# Reading an antibody interface with a DUF2835 protein

The target is a DUF2835 domain-containing protein from Alteromonadaceae: MKIYFFNLRLSYEECRPLYLGTVQNMIVRTDSGERVQLPVANLRPYVEMQGLQGRFRLMVNEQNKIHSLERVS

The starting binder is an antibody Fv: VH: EVKLVESGGGLVKPGGSLKLSCTASGITLNLFVISWVRQIPEKRLEWVASIALSGETDYPDSVKGRFTISRDNVRNILYLQMSSLRSEDTALYYCARLGDEQYWGQGTLVTVSS VL: DIVMTQAAFSNPVTLGTSASISCRSTKSLLYEDGINFLYWYLQKPGQSPQLLIYQNSNRASGVPDRFSSSGSGTDFTLRISRVEAEDVGVYYCAQLLEVYYTFGGGTKLEIK

In silico complex, binder last:
């Protein structure tokens, strides 16, 4: 199991493609520098009226399949 | 707003089988790790199964090979199939989301007694 | 597996005073970014567990500020200042660092 952390600070305007479904994936940069592609469906629960903000813990298995994605602060 | 409701508990003899259900509303189960946690009366809590976003499942050694967690994403229902039940499996079984926001059902009682 | 250890009973406390409940893990719960993946729950009689503290430092929604948790790594303490009658119940610690979650045995808070 691999564990990554990343932060997001997206305005409402920056979230519109995620909410409207015009993109299927986004790339985030982890604290350790990896670029990880995530399905936007997994982030939609965290989109709010002012955008998407928080610190996230991503757990992936050895085949790089998502085990969990949780906002941790 | 989020509601988890367990059902399917009851009295069963050792060696028997039982299938528990957890009906969810206000939360989409396949977007989170969802777990079954049991509580031996007036004693400790024990995690017994989780299903990941990918559908990958995890179990402790105490139930591995006897319990199977699954979910129906269309109906938004979580299941726990229990087989080869033992008296030490007697517990109140909770359906739970255990992240930084947590939701617990009220539990369904399973009694394994000869 | 990570074993979580608690005493079964707290020292009885007088209403309005402070109580402390200890929890120890067999493996460090401190992750590289400084987050301890230690969680505290209260279970009142006849109820499901309620989350009190997540990641050792954050109070769950609706939890009063008289609840706090301290420690890091393997040793943690839940402190309850100004104990009220509604605080009676069993307090559990848990680790959610690894996929194999484990809970402590619970500590019953007693009022004199």
């Amino acid at each position: 199991m691999k564990i990554y952390f990343f932060n997001l600070r997206l305005s409402y305007e920056e979230c519109r493609p995620l909410y409207l479904g015009t993109v299927q994936n986004m790339i985030v940069r982890t604290d350790s520098g990896e670029r990880v592609q995530l399905p936007v469906a997994n982030l939609r629960p965290y989109v709010e009226m002012q955008g998407l903000q928080g610190r996230f813990r991503l757990m992936v298995n050895e085949q790089n399949k998502i085990h969990s994605l949780e906002r941790v602060s | 707003e989020v509601k988890l409701v367990e059902s399917g508990g009851g009295l069963v003899k050792p060696g028997g089988s039982l299938k528990l259900s957890c009906t969810a509303s206000g939360i989409t189960l396949n977007l989170f790790v969802i777990s079954w946690v049991r509580q031996i009366p007036e004693k400790r809590l024990e995690w017994v199964a989780s299903i990941a976003l990918s559908g990958e499942t995890d179990y402790p050694d105490s139930v591995k090979g006897r319990f199977t967690i699954s979910r129906d994403n269309v109906r938004n229902i979580l299941y726990l199939q229990m087989s080869s039940l033992r008296s030490e499996d007697t517990a109140l079984y909770y359906c739970a989301r255990l992240g930084d926001e947590q939701y617990w059902g009220q539990g369904t009682l399973v009694t394994v007694s000869s | 597996d990570i074993v979580m250890t608690q005493a079964a009973f707290s020292n009885p406390v007088t209403l309005g005073t402070s109580a402390s409940i200890s929890c120890r893990s067999t493996k460090s719960l401190l992750y590289e970014d400084g987050i301890n993946f230690l969680y505290w729950y209260l279970q009142k009689p006849g109820q499901s567990p309620q989350l009190l503290i997540y990641q050792n430092s954050n109070r769950a929604s609706g939890v009063p500020d008289r609840f706090s948790s301290s420690g890091s790594g393997t040793d943690f303490t839940l402190r309850i200042s100004r104990v009220e009658a509604e605080d009676v119940g069993v307090y559990y610690c848990a680790q959610l660092l690894e996929v194999y979650y484990t809970f402590g045995g619970g500590t019953k808070l007693e009022i004199k």

This design has no well-defined position on the target. All structures and effects of substitutions come from computer prediction, not experiment.

Binder residues carry HC (heavy chain) or LC (light chain), and unprefixed residues are the target's. Numbering runs sequentially along each chain. Each step modifies the template, the best design so far.

## 1. LC F37W

LC Phe37, in CDR-L1, has no reliable partners to read. Set against the template, the tryptophan variant shows inferior predicted binding. It also fails to settle, so contacts cannot explain the difference.

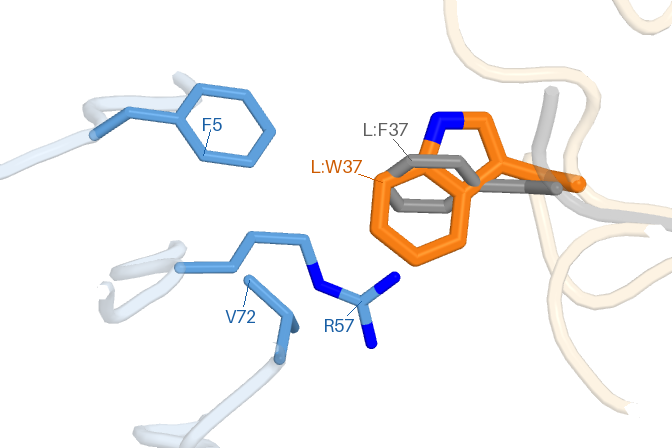
LC F37W near target Phe5, Arg57 and Val72, with the old side chain gray, the new one orange and target residues blue. Throughout, dashed lines are the polar contacts of just the one model drawn; a bond that most other predictions lack is treated as absent in the text.

## 2. HC F32H + LC V99L

Neither HC Phe32 (CDR-H1) nor LC Val99 (CDR-L3) has established contacts. When both are replaced, the modelled interaction weakens. Placement remains uncertain, and the two effects cannot be separated.

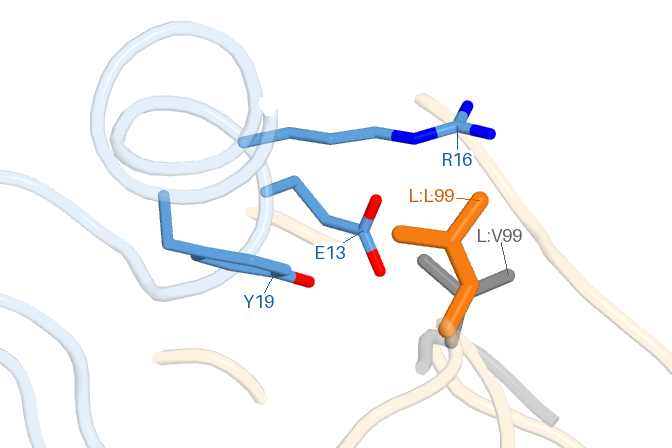
LC V99L near target Glu13, Arg16 and Tyr19, with the old binder superimposed on the new pose.

## 3. LC V99T

Still without a defined partner, LC Val99 trades a methyl for a hydroxyl. The change seems to help predicted binding, and this becomes the template. The antibody now settles, with LC Thr99 against His67. A small polar side chain may suit that imidazole, although no hydrogen bond appears between them.

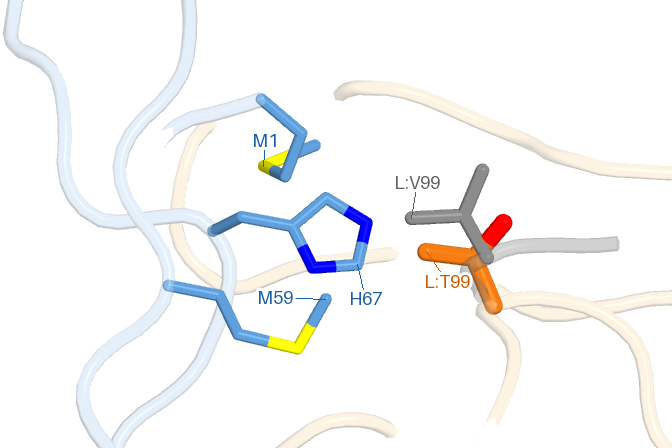
LC V99T near target Met1, Met59 and His67.

## 4. HC L53W + LC I35L + LC T99R

HC Leu53 (CDR-H2) rests on Ile66, His67 and Ser68, and pairs its backbone with His67. LC Ile35 touches Val72, and LC Thr99 touches His67. With these substitutions, computed binding comes out far weaker. The pose dissolves, perhaps because tryptophan or arginine crowds the area around His67.

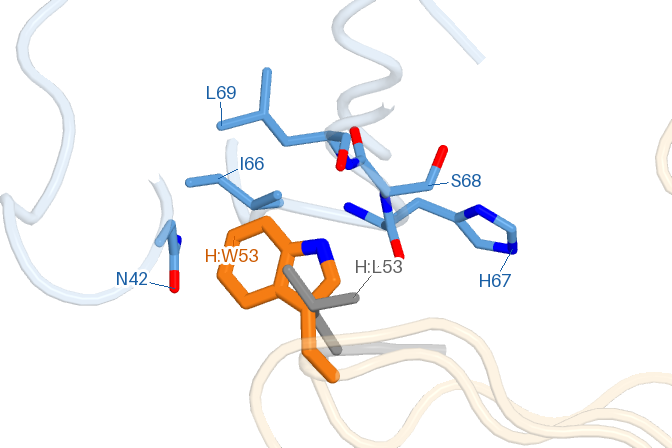
HC L53W, superimposed on the earlier pose, near target Ile66, His67 and Ser68.

## 5. LC Y31L + LC F37V + LC L97D

LC Tyr31 covers Ile3 and Phe5, while LC Phe37 meets Phe5, Arg57 and Val72. The backbone of LC Leu97 hydrogen-bonds to Arg57. This variant greatly underperforms the template in predicted binding. No dependable pose remains. Losing two rings from a largely hydrophobic strand surface is a plausible cause.

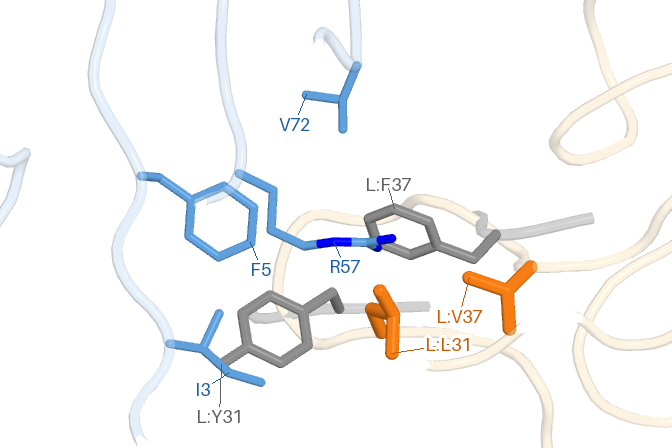
LC F37V + LC Y31L near target Ile3, Phe5, Arg57 and Val72.

## 6. LC D33N

LC Asp33 lies against Phe5 and forms a salt bridge with Arg55. One would expect the asparagine variant to bind much more weakly. Its placement becomes unreliable. Since asparagine keeps the size but drops the charge, the salt bridge probably helps anchor CDR-L1.

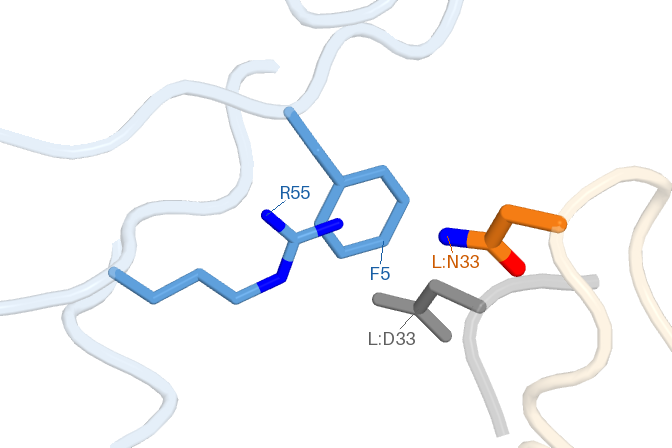
LC D33N near target Phe5 and Arg55.

## 7. HC R97F

HC Arg97, at the base of CDR-H3, forms a salt bridge with Glu70. Compared with the template, the phenylalanine variant has far inferior predicted binding. The pose is lost. A ring cannot pair with a carboxylate, and it may also disturb the loop's shape.

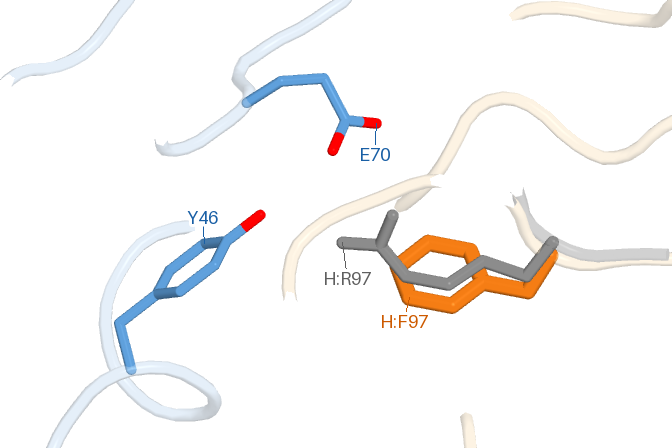
HC R97F, superimposed on the earlier pose, near target Tyr46 and Glu70.

## 8. HC E56D + HC R97Y + LC F37I

HC Glu56 hydrogen-bonds to Asn61, HC Arg97 pairs with Glu70, and LC Phe37 contacts Phe5, Arg57 and Val72. Once all three change, the modelled interaction weakens sharply. The antibody again has no settled position. Step 7 makes the ring at HC 97 a suspect, without clearing the others.

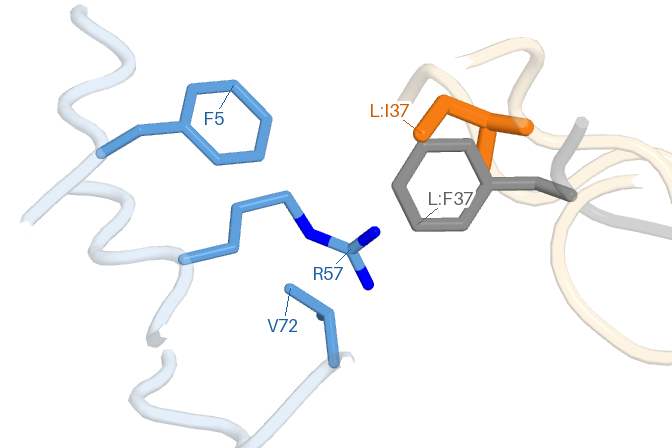
LC F37I near target Phe5, Arg57 and Val72.

## 9. LC I35M + LC N58F

LC Ile35 leans on Val72, whereas LC Asn58 (CDR-L2) has no consistent partner. The pair seems to hurt predicted binding. With the pose now uncertain, the cause is unclear, though flexible methionine may fit less snugly than branched isoleucine.

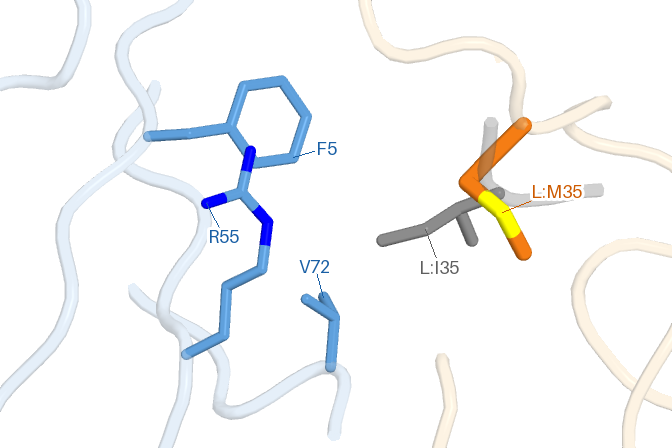
LC I35M near target Phe5, Arg55 and Val72.

## 10. HC E56D + LC E98D

Two acids are shortened: HC Glu56, bonded to Asn61, and LC Glu98, which has no regular contact. Computed binding comes out stronger, and both substitutions enter the template. HC Asp56 keeps the hydrogen bond, and LC Asp98 grazes Ile3 and Met59. LC Asp33 also comes near the like-charged Asp31. These contacts do not readily explain the gain.

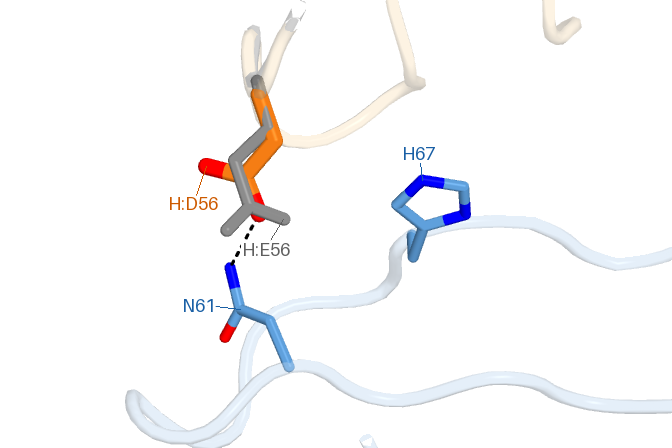
HC E56D near target Asn61 and His67.

## 11. HC V33P + HC L53I + HC E101K

HC Val33 touches Ser68. HC Leu53 now contacts Ile66 and His67, retaining its backbone bond, and HC Glu101 only brushes Arg71. This variant greatly outperforms the template in predicted binding and replaces it.

HC Pro33 stays on Ser68, HC Ile53 adds Ser68 to its contacts, and HC Lys101 lies against Tyr46, whose ring can accommodate a long cationic side chain. HC Asp100 gains a hydrogen bond to Tyr46, the HC Leu31 backbone bonds to Asn42, and HC Ser54 reaches Lys65. Better engagement of the target's helix probably outweighs the loss of the salt bridge between HC Arg97 and Glu70, but no single substitution can be credited.

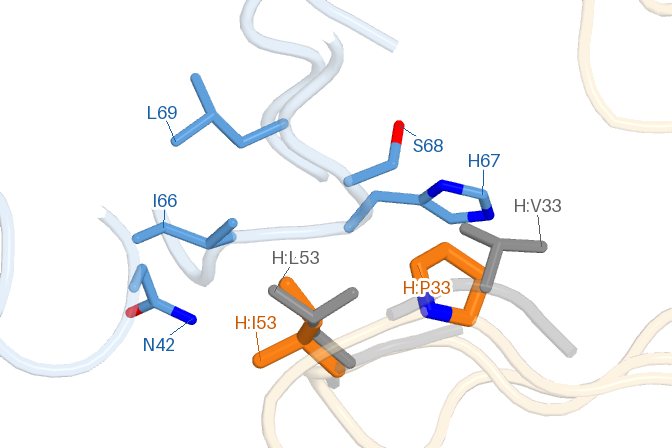
HC L53I + HC V33P near target Asn42, Ile66, His67 and Ser68.

## 12. HC F32W + LC Y39W + LC L96P

HC Phe32 sits on Pro45, LC Tyr39 hydrogen-bonds to Glu70, and LC Leu96 skims Arg57. One would expect this variant to bind more weakly. The pose shifts: HC Trp32 adds Tyr46, and HC Asp56 forms a salt bridge with Lys65. However, LC Trp39 loses the Glu70 bond, LC Pro96 leaves Arg57, and HC Asp100 loses its bonds to Tyr46 and Glu70. That polar network seems worth more than the added contacts.

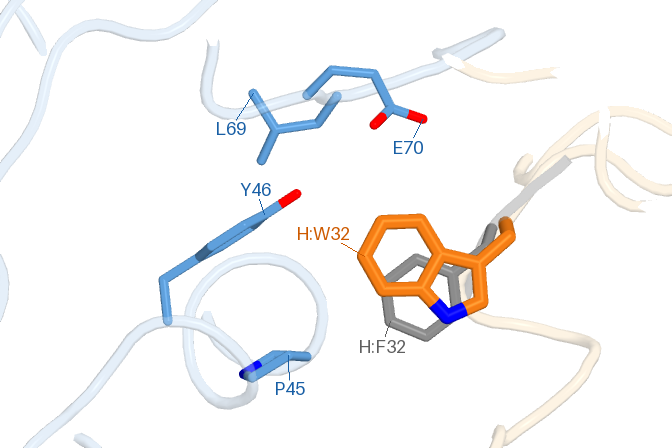
HC F32W near target Pro45, Tyr46, Leu69 and Glu70.

## 13. HC L31N + LC I35D

HC Leu31 contacts Ala41 and bonds through its backbone to Asn42, while LC Ile35 covers Val72. The polar variant proves far inferior in predicted binding. In a shifted pose, HC Asn31 only grazes Ala41 and Pro45, LC Asp35 just reaches Phe5, and HC Asp100 releases Tyr46. Salt bridges form with Lys65 and Glu70, but apparently cannot replace the hydrophobic packing.

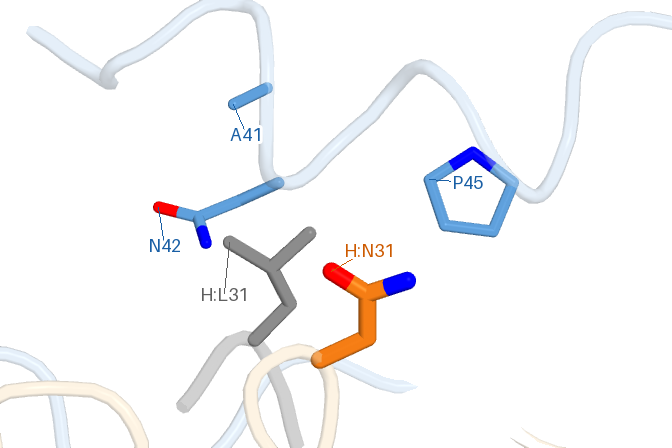
HC L31N near target Ala41, Asn42 and Pro45.

## 14. LC F37Y + LC L97E

LC Phe37 rests on Arg57 and Val72, and the LC Leu97 backbone bonds to Arg57. With both substituted, the modelled interaction weakens markedly. LC Tyr37 keeps both contacts, but LC Glu97 disengages, and the heavy chain loses bonds to Asn42, Tyr46 and Glu70. This hints that an acid at LC 97 unsettles the interface, though the added hydroxyl may contribute.

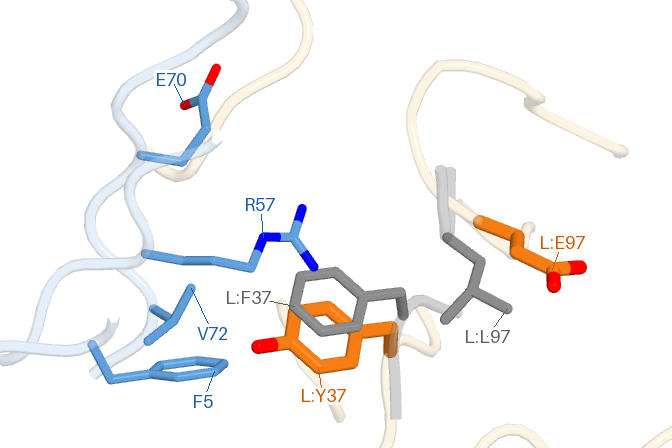
LC F37Y + LC L97E near target Phe5, Arg57, Glu70 and Val72.

## 15. LC F37R + LC L96M

LC Phe37 contacts Arg57 and Val72, and LC Leu96 lightly touches Arg57. The change seems to hurt predicted binding badly. LC Met96 behaves much like leucine, but LC Arg37 puts a positive charge beside Arg57, and the heavy chain's bonds to Asn42 and Tyr46 disappear. Repulsion is the likely cause.

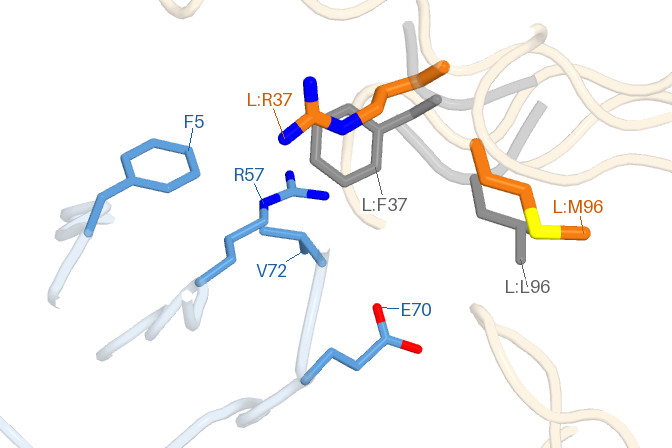
LC F37R + LC L96M near target Phe5, Arg57, Glu70 and Val72.

## What the target asks of a binder

The best design comes from step 11 and carries HC V33P + HC L53I + HC E56D + HC E101K + LC E98D + LC V99T: VH: EVKLVESGGGLVKPGGSLKLSCTASGITLNLFPISWVRQIPEKRLEWVASIAISGDTDYPDSVKGRFTISRDNVRNILYLQMSSLRSEDTALYYCARLGDKQYWGQGTLVTVSS VL: DIVMTQAAFSNPVTLGTSASISCRSTKSLLYEDGINFLYWYLQKPGQSPQLLIYQNSNRASGVPDRFSSSGSGTDFTLRISRVEAEDVGVYYCAQLLDTYYTFGGGTKLEIK

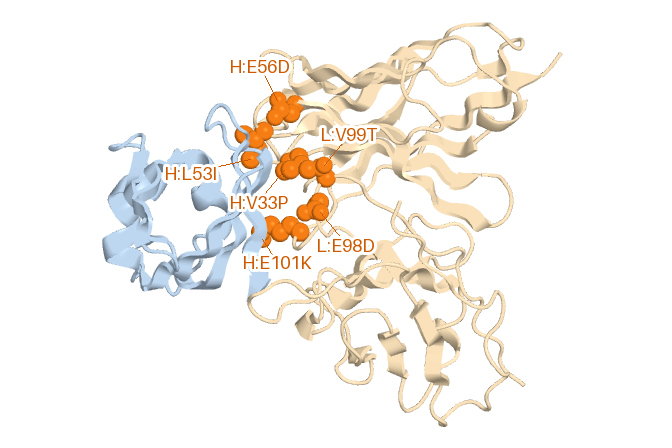
The final complex, with the target pale blue, the binder pale orange and side chains that differ from the start as orange spheres.

Its predicted binding far exceeds the starting design's, although the interface is modelled with only moderate confidence.

On the target's strands, the predictions favor aromatic LC Tyr31 over Ile3 and Phe5, LC Phe37 against Arg57 and Val72, and branched LC Ile35 on Val72. They favor acidic LC Asp33 at Arg55, small polar LC Thr99 at His67, and LC Leu97 presenting its backbone to Arg57. HC Ile53 and HC Ser54 pair backbones with His67 and Ile66, while HC Asp56 bonds to Asn61. Glu70 takes hydrogen bonds from LC Tyr39 and LC Gln55.

At the helix, they favor hydrophobic HC Leu31 and HC Phe32 on Ala41 and Pro45, with HC Asp100 and HC Lys101 engaging Tyr46.

The clearest things to avoid, each tested alone, are neutralizing LC Asp33, placing phenylalanine at HC 97 and enlarging LC Phe37 to tryptophan. Combined substitutions also argue against bulk near His67, polar replacements for the hydrophobic contacts, acids at LC 97 and positive charge beside Arg57.